Nanobody design against an Oceanospirillaceae histidine kinase

The target is a histidine kinase from Oceanospirillaceae, possibly a single domain of it: MSQLAAHFDQEALSMLQEVMDDEFPELVDVYLRDSDQRLPLLHQAIAAESADDIRELAHSFKGASSNVSAHVLAELCFGLEKAGRDNELANVQEQLSDIEREYHQVKSLLQGMING

The starting binder is a nanobody, numbered sequentially along its chain: EVQLVESGGGLVQAGGSLRLSCAASGSIFNYIAERWYRQAPGKQRELVASILLNRETKYVDSVKGRFTISRDNAENTLYLQMNSLKPEDTAVYYCWDFTTGPGLKEYWGQGTQVTVSS

This is the structural model for those sequences.
Amino acid sequence: MSQLAAHFDQEALSMLQEVMDDEFPELVDVYLRDSDQRLPLLHQAIAAESADDIRELAHSFKGASSNVSAHVLAELCFGLEKAGRDNELANVQEQLSDIEREYHQVKSLLQGMING
Amino acid sequence: EVQLVESGGGLVQAGGSLRLSCAASGSIFNYIAERWYRQAPGKQRELVASILLNRETKYVDSVKGRFTISRDNAENTLYLQMNSLKPEDTAVYYCWDFTTGPGLKEYWGQGTQVTVSS
Repeated sequence: MSQLAAHFDQEALSMLQEVMDDEFPELVDVYLRDSDQRLPLLHQAIAAESADDIRELAHSFKGASSNVSAHVLAELCFGLEKAGRDNELANVQEQLSDIEREYHQVKSLLQGMING
Repeated sequence: EVQLVESGGGLVQAGGSLRLSCAASGSIFNYIAERWYRQAPGKQRELVASILLNRETKYVDSVKGRFTISRDNAENTLYLQMNSLKPEDTAVYYCWDFTTGPGLKEYWGQGTQVTVSS
């Protein structure tokens, strides 16, 4: 099992790379730039106990992660979105820690794909 | 199933304008990228313009400043505004969509003829 299979839908990622071709690095750049900014906003939303902000940011992160075929990260984001939607904030800090850990893996792998 | 339907092509004099439309029939999707391509007789299909994630646009050098790609999300329609048309722009123009739902899928329009007379 490759490192990619642990984090991505490999068939979708292969199609994404093939179809996007020379735009794939730009897609990755936009995703990483936006997502690097989402993390501090999520920390702020959790500190403020703003369920609406948590839901909106997690929803956005989920959609963006799906666009790059990062299905494991998208599922984690869906869990945080649900927590915000349901106003169940007891575990959201741990959920964000899981998202950050998975995002770090996703980012490293995507950067390797556009630099290799 | 989504179908892309192009319109707005036709015959126009050099210096004129046309606006191409590409309407998607069916459900609205999460668009990754949308493009206009063109193919002149005896030539390979070439990228004309693209819009990435409904915000980042690119154009081939020969159309920069003359063509504008845009999307109207409420009407689920992609546009190509073509100004200052030249005979060299004569081609069949195709729209292309790449989406994430359901699944990753690319869609092509049937093409619309643009003919620019001198």

All structures and binding effects described here are computed predictions, not measurements.

The first candidate changes the binder's CDR2 with Ser50Asn and Leu52Arg. Ser50 hydrogen-bonds to the target's Glu23, and Leu52 rests against its Glu26 and Leu27. Predicted affinity decreases sharply, and the starting design stays. The candidate cannot be placed reliably, so its contacts offer no explanation.

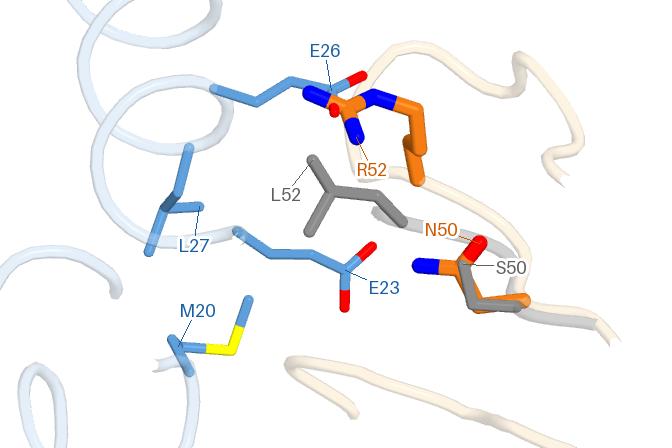
Leu52Arg and Ser50Asn are laid onto the earlier pose near the target's Met20, Glu23, Glu26 and Leu27, with old side chains gray, new ones orange and target residues blue. These views use one predicted model apiece and draw its polar contacts as dashes; the description keeps to bonds found in a majority of the models.

Next come Ile32Arg in CDR1 and Leu104Ile in CDR3. Ile32 touches the target's Met20 and Leu27, while Leu104 covers its Ala12, Met15 and Leu16. This candidate ranks far worse, with no dependable binding position. A charge among nonpolar side chains may be costly, but the two changes cannot be separated.

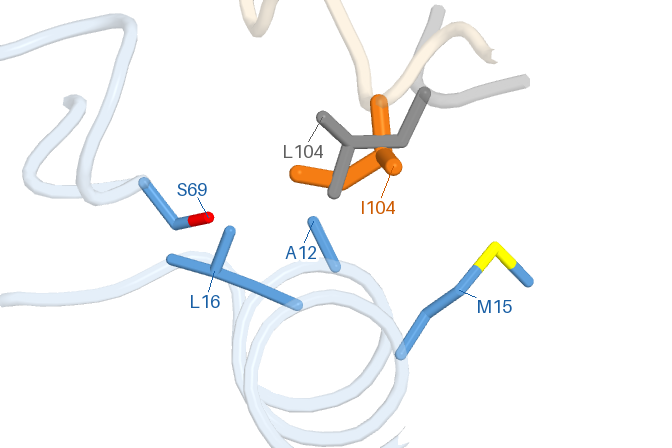
Leu104Ile is shown with the target's Ala12, Met15, Leu16 and Ser69.

Asn30Ser alters a CDR1 residue with no steady target contact, and Thr100Asn alters a CDR3 residue lying against the target's Asn67. The modelled interaction gets stronger, and both changes enter the best design so far. Ser30 hydrogen-bonds to the target's Asn67, and Asn100 to its Ser66 and Asn67. Small polar groups probably suit this patch because they supply hydrogen-bonding partners.

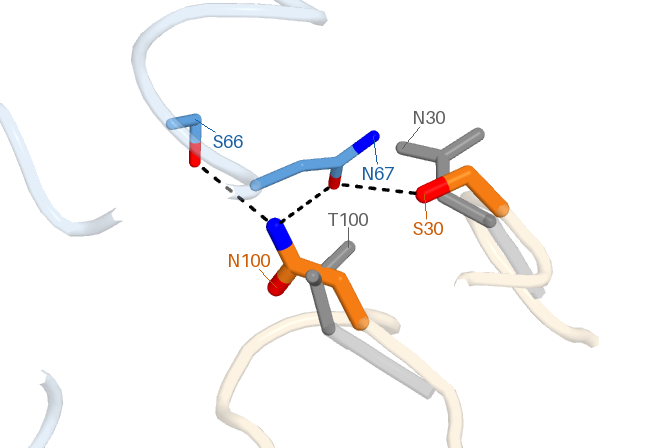
Thr100Asn and Asn30Ser are shown with the target's Ser66 and Asn67.

Lys58Arg in CDR2 is paired with Leu104Lys. Lys58 forms a salt bridge with the target's Glu26, and Leu104 now contacts its Ala12 and Leu16. The result is expected to be a weaker binder and is set aside. Arg58 keeps the bridge, but Lys104 finds no steady partner, and the hydrogen bonds from Ser30 to the target's Asn67 and from Asn100 to its Ser66 disappear. Lost nonpolar contact at position 104 plausibly contributes.

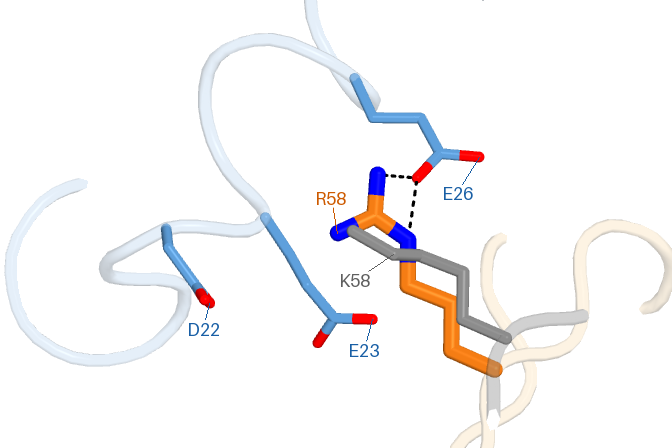
Lys58Arg is shown with the target's Asp22, Glu23 and Glu26.

Ser50Gly removes the hydroxyl that bonds to the target's Glu23, while Leu53Lys replaces a CDR2 side chain lying on its Leu27 and Val30. The candidate ranks far worse and is dropped. Gly50 makes no steady contact, Lys53 only grazes the target's Asn67, and Lys58 loses its salt bridge. Giving up both a hydrogen bond and nonpolar packing likely explains the decline.

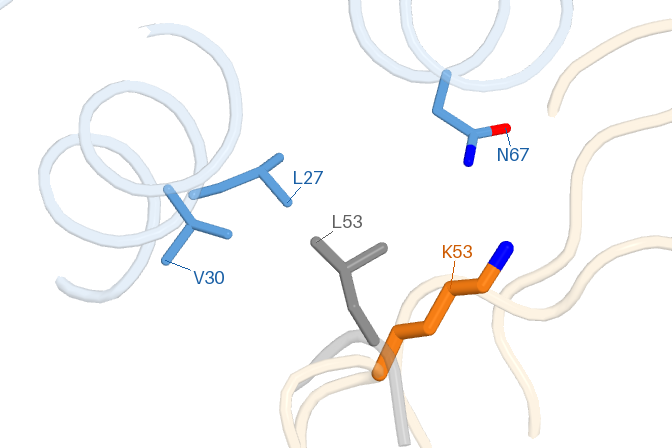
Leu53Lys is shown with the target's Leu27, Val30 and Asn67.

Another candidate combines Arg35Gly in CDR1 with Leu52Phe. Arg35 forms a salt bridge with the target's Glu23 and hydrogen-bonds to its Met20 backbone; Leu52 meets its Glu26 and Leu27. The modelled interaction gets much weaker, and no reliable pose emerges. The missing arginine, the bulkier ring or both could be responsible.

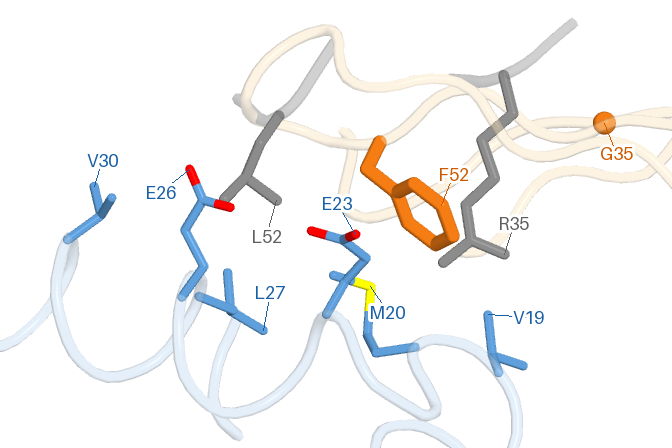
Leu52Phe and Arg35Gly are shown with the target's Val19, Met20, Glu23, Glu26, Leu27 and Val30.

In CDR3, Lys105Ser and Glu106Leu replace residues that only brush the target's Met15 and, for Glu106, its Val19. Predicted affinity is essentially unchanged, so neither is kept. Both new side chains merely skim the target's Met15, suggesting that these peripheral positions contribute little.

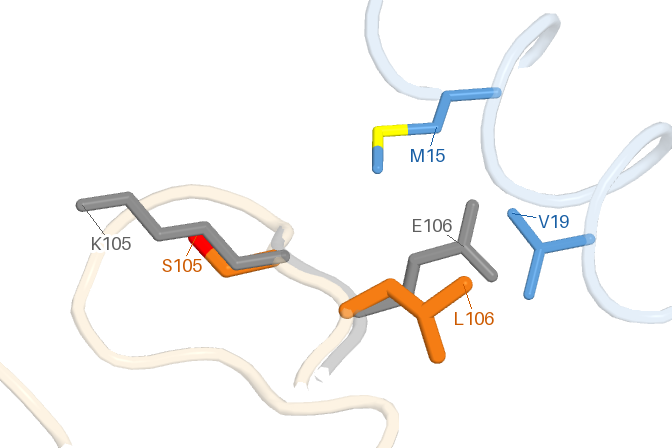
Glu106Leu and Lys105Ser are shown with the target's Met15 and Val19.

Arg35Tyr and Leu104His put rings in place of the arginine holding the target's Glu23 and Met20 backbone and the leucine touching its Ala12 and Leu16. The pair ranks far worse, and its placement is uncertain. Tyrosine cannot form the salt bridge and histidine is more polar than leucine, so either could be at fault.

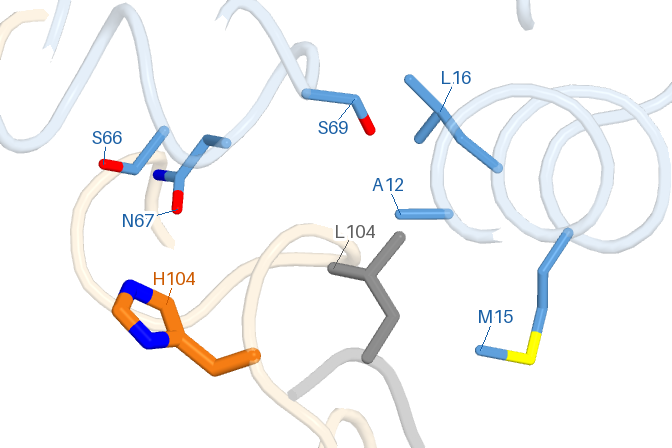
Leu104His is shown with the target's Ala12, Met15, Leu16, Ser66, Asn67 and Ser69.

Arg35Ala shortens that same arginine, and Trp96Tyr shrinks a CDR3 ring resting on the target's Val19. A much weaker binder is expected, again without a trustworthy pose. Losing the charge partner of the target's Glu23 is a recurring suspect, which leaves the tryptophan's own role unresolved.

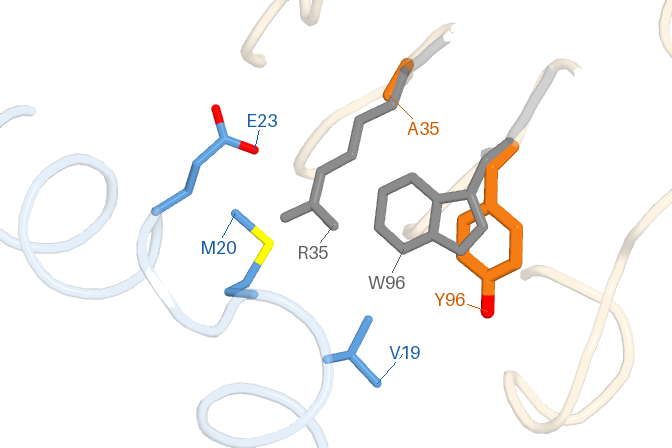
Arg35Ala and Trp96Tyr are laid onto the earlier pose beside the target's Val19, Met20 and Glu23.

Ser50Tyr and Asn100Ser change two hydrogen-bonding residues, the first paired with the target's Glu23 and the second with its Ser66 and Asn67. Predicted affinity decreases steeply, and the best design so far stands. Tyr50 leans on the target's Glu23 and bonds to its Glu26 instead, while Ser100 scarcely reaches its Asn67. Side-chain length seems to matter, since both remain polar yet lose their original bonds.

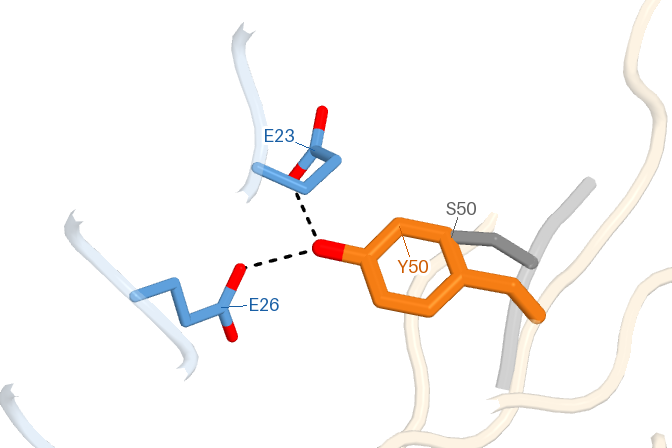
Ser50Tyr is shown with the target's Glu23 and Glu26.

Lys58Tyr replaces the salt-bridge partner of the target's Glu26, and Phe98Tyr adds a hydroxyl to the CDR3 ring covering its Leu16, Val19 and Met20. This combination ranks far worse. Tyr58 has no steady contact, Tyr98 no longer touches the target's Met20, and Asn100 loses its bond to the target's Ser66. The hydroxyl may fit this nonpolar surface poorly, though the lost bridge could also matter.

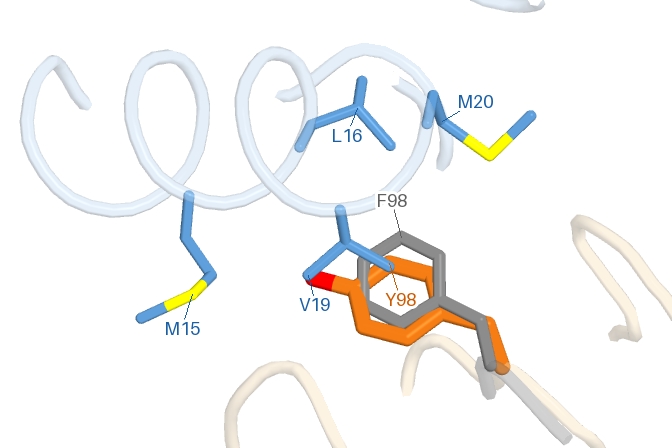
Phe98Tyr is shown with the target's Met15, Leu16, Val19 and Met20.

Phe98Tyr is then tried with Ile32Val, which trims a side chain touching the target's Met20, Leu27 and Asn67. The modelled interaction gets far weaker. Neither new residue contacts the target's Met20, and Asn100 again loses its bond to the target's Ser66. The repeat casts suspicion on Tyr98 without isolating it.

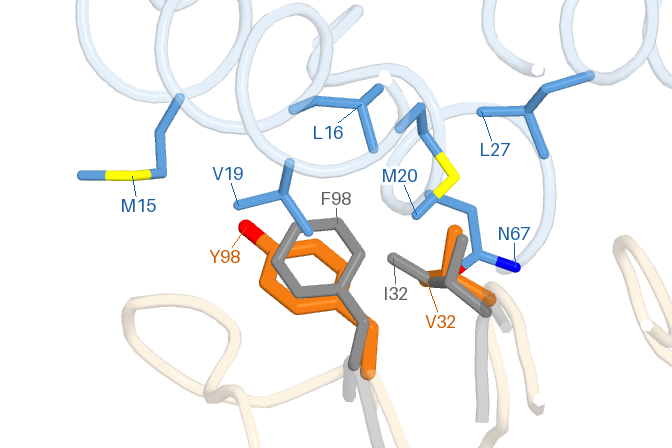
Phe98Tyr and Ile32Val are shown with the target's Met15, Leu16, Val19, Met20, Leu27 and Asn67.

Ile32Leu reshapes that same isoleucine, while Arg35Gln neutralizes the residue bridging to the target's Glu23 and bonding to its Met20 backbone. The candidate ranks far worse and cannot be positioned with confidence. Glutamine's hydrogen bonding may be no substitute for a positive charge, although the leucine could share the blame.

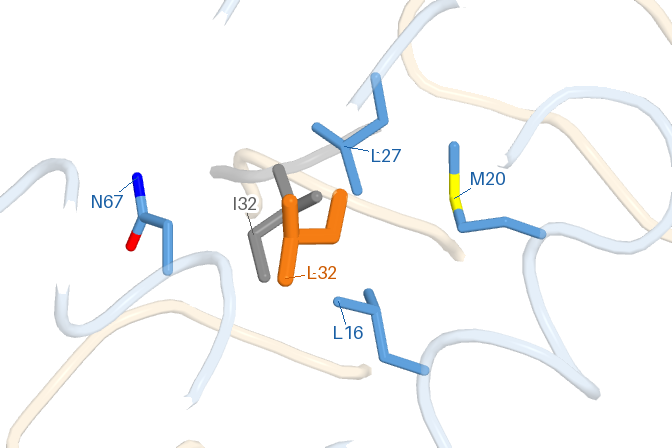
Ile32Leu is shown with the target's Leu16, Met20, Leu27 and Asn67.

In CDR2, Leu52Ile alters the residue against the target's Glu26 and Leu27, and Glu56Ser removes a salt bridge to its Arg33. Predicted affinity increases, and both changes are carried forward. Ile52 keeps the old contacts and adds the target's Met20 and Glu23. Ser56 hydrogen-bonds to the target's Glu26, whose salt bridge with Lys58 is lost. Broader packing and the new bond apparently outweigh the lost charge pairs.

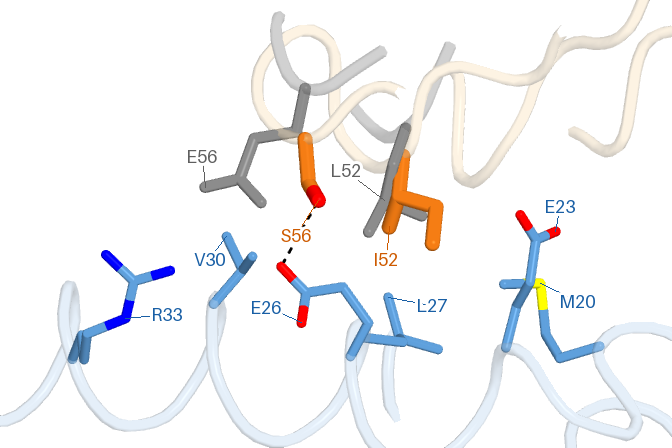
Leu52Ile and Glu56Ser are shown with the target's Met20, Glu23, Glu26, Leu27, Val30 and Arg33.

Nearby, Asn54Gln lengthens a residue with no steady target contact. It comes with Arg55Leu, replacing an arginine that bridges to the target's Asp34 but sits close to its positively charged Arg33. The candidate ranks better and becomes the best design so far. Gln54 still has no steady partner, Leu55 lies against the target's Val30 and Asp34, and Leu53 gains contact with its Tyr31. Relief of charge repulsion and added packing are plausible reasons.

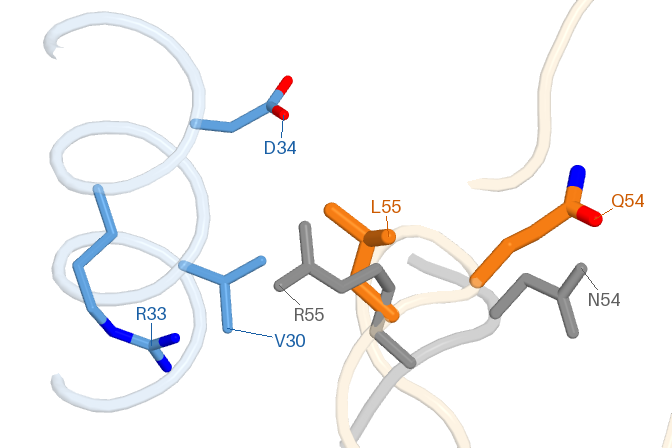
Arg55Leu and Asn54Gln are shown with the target's Val30, Arg33 and Asp34.

Ile32Met and Arg35Met bring flexible, uncharged side chains to CDR1. Ile32 now touches the target's Leu16, Leu27 and Asn67, and Arg35 holds its Glu23 and Met20 backbone. The modelled interaction gets much weaker, so neither is kept. Met32 loses the target's Leu27, Met35 merely rests against its Glu23, and Ser50 no longer bonds to that glutamate. Leaving this acidic group without its polar partners is probably costly.

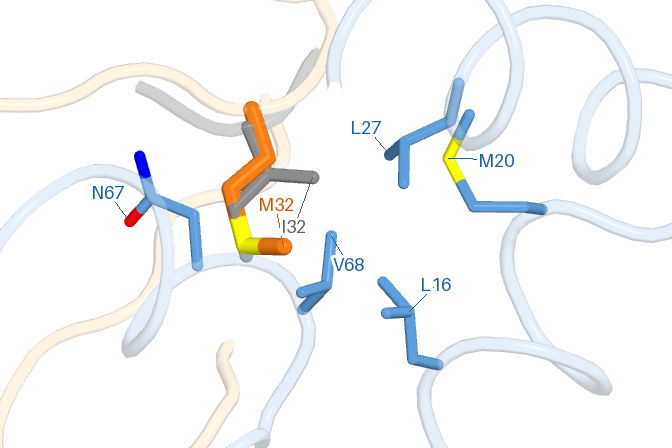
Ile32Met is shown with the target's Leu16, Met20, Leu27, Asn67 and Val68.

The overall best design carries Asn30Ser, Leu52Ile, Asn54Gln, Arg55Leu, Glu56Ser and Thr100Asn. It ranks far better than the start, and its interface is predicted with confidence: EVQLVESGGGLVQAGGSLRLSCAASGSIFSYIAERWYRQAPGKQRELVASIILQLSTKYVDSVKGRFTISRDNAENTLYLQMNSLKPEDTAVYYCWDFTNGPGLKEYWGQGTQVTVSS

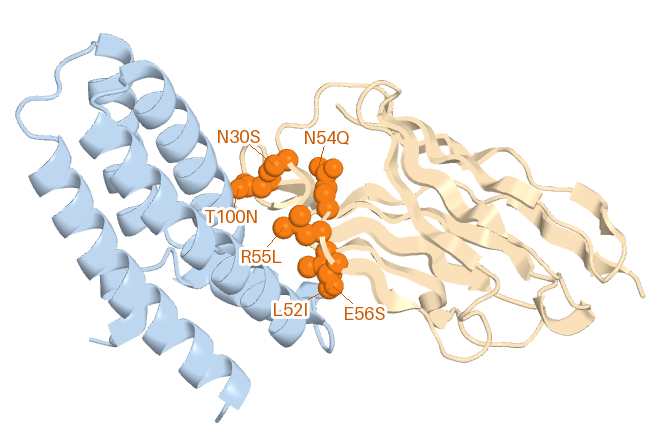
The final complex is shown with the target pale blue, the binder pale orange and side chains that differ from the start as orange spheres.

The predictions favor a binder that meets the target's Glu23 with Arg35 and Ser50 and covers the surrounding helical surface with nonpolar side chains. The binder's Trp96, Phe98 and Leu104 cover the target's stretch from Ala12 to Met20, Ile32 and Ile52 flank its Leu27, and Leu53 and Leu55 meet its Val30. At the polar sites, the favored residues are compact and neutral: Ser30 and Asn100 for the target's Ser66 and Asn67 patch, and Ser56 for its Glu26.

The predictions weigh against replacing the binder's Arg35, Ser50 or Ile32, adding a hydroxyl to Phe98, or putting charges at positions 52, 53 and 104. Salt bridges to the target's Arg33, Asp34 and Glu26 appear exchangeable for packing and hydrogen bonds, whereas every candidate that replaces Arg35 ranks far worse. Because all changes come in pairs, these preferences for individual positions remain inferences.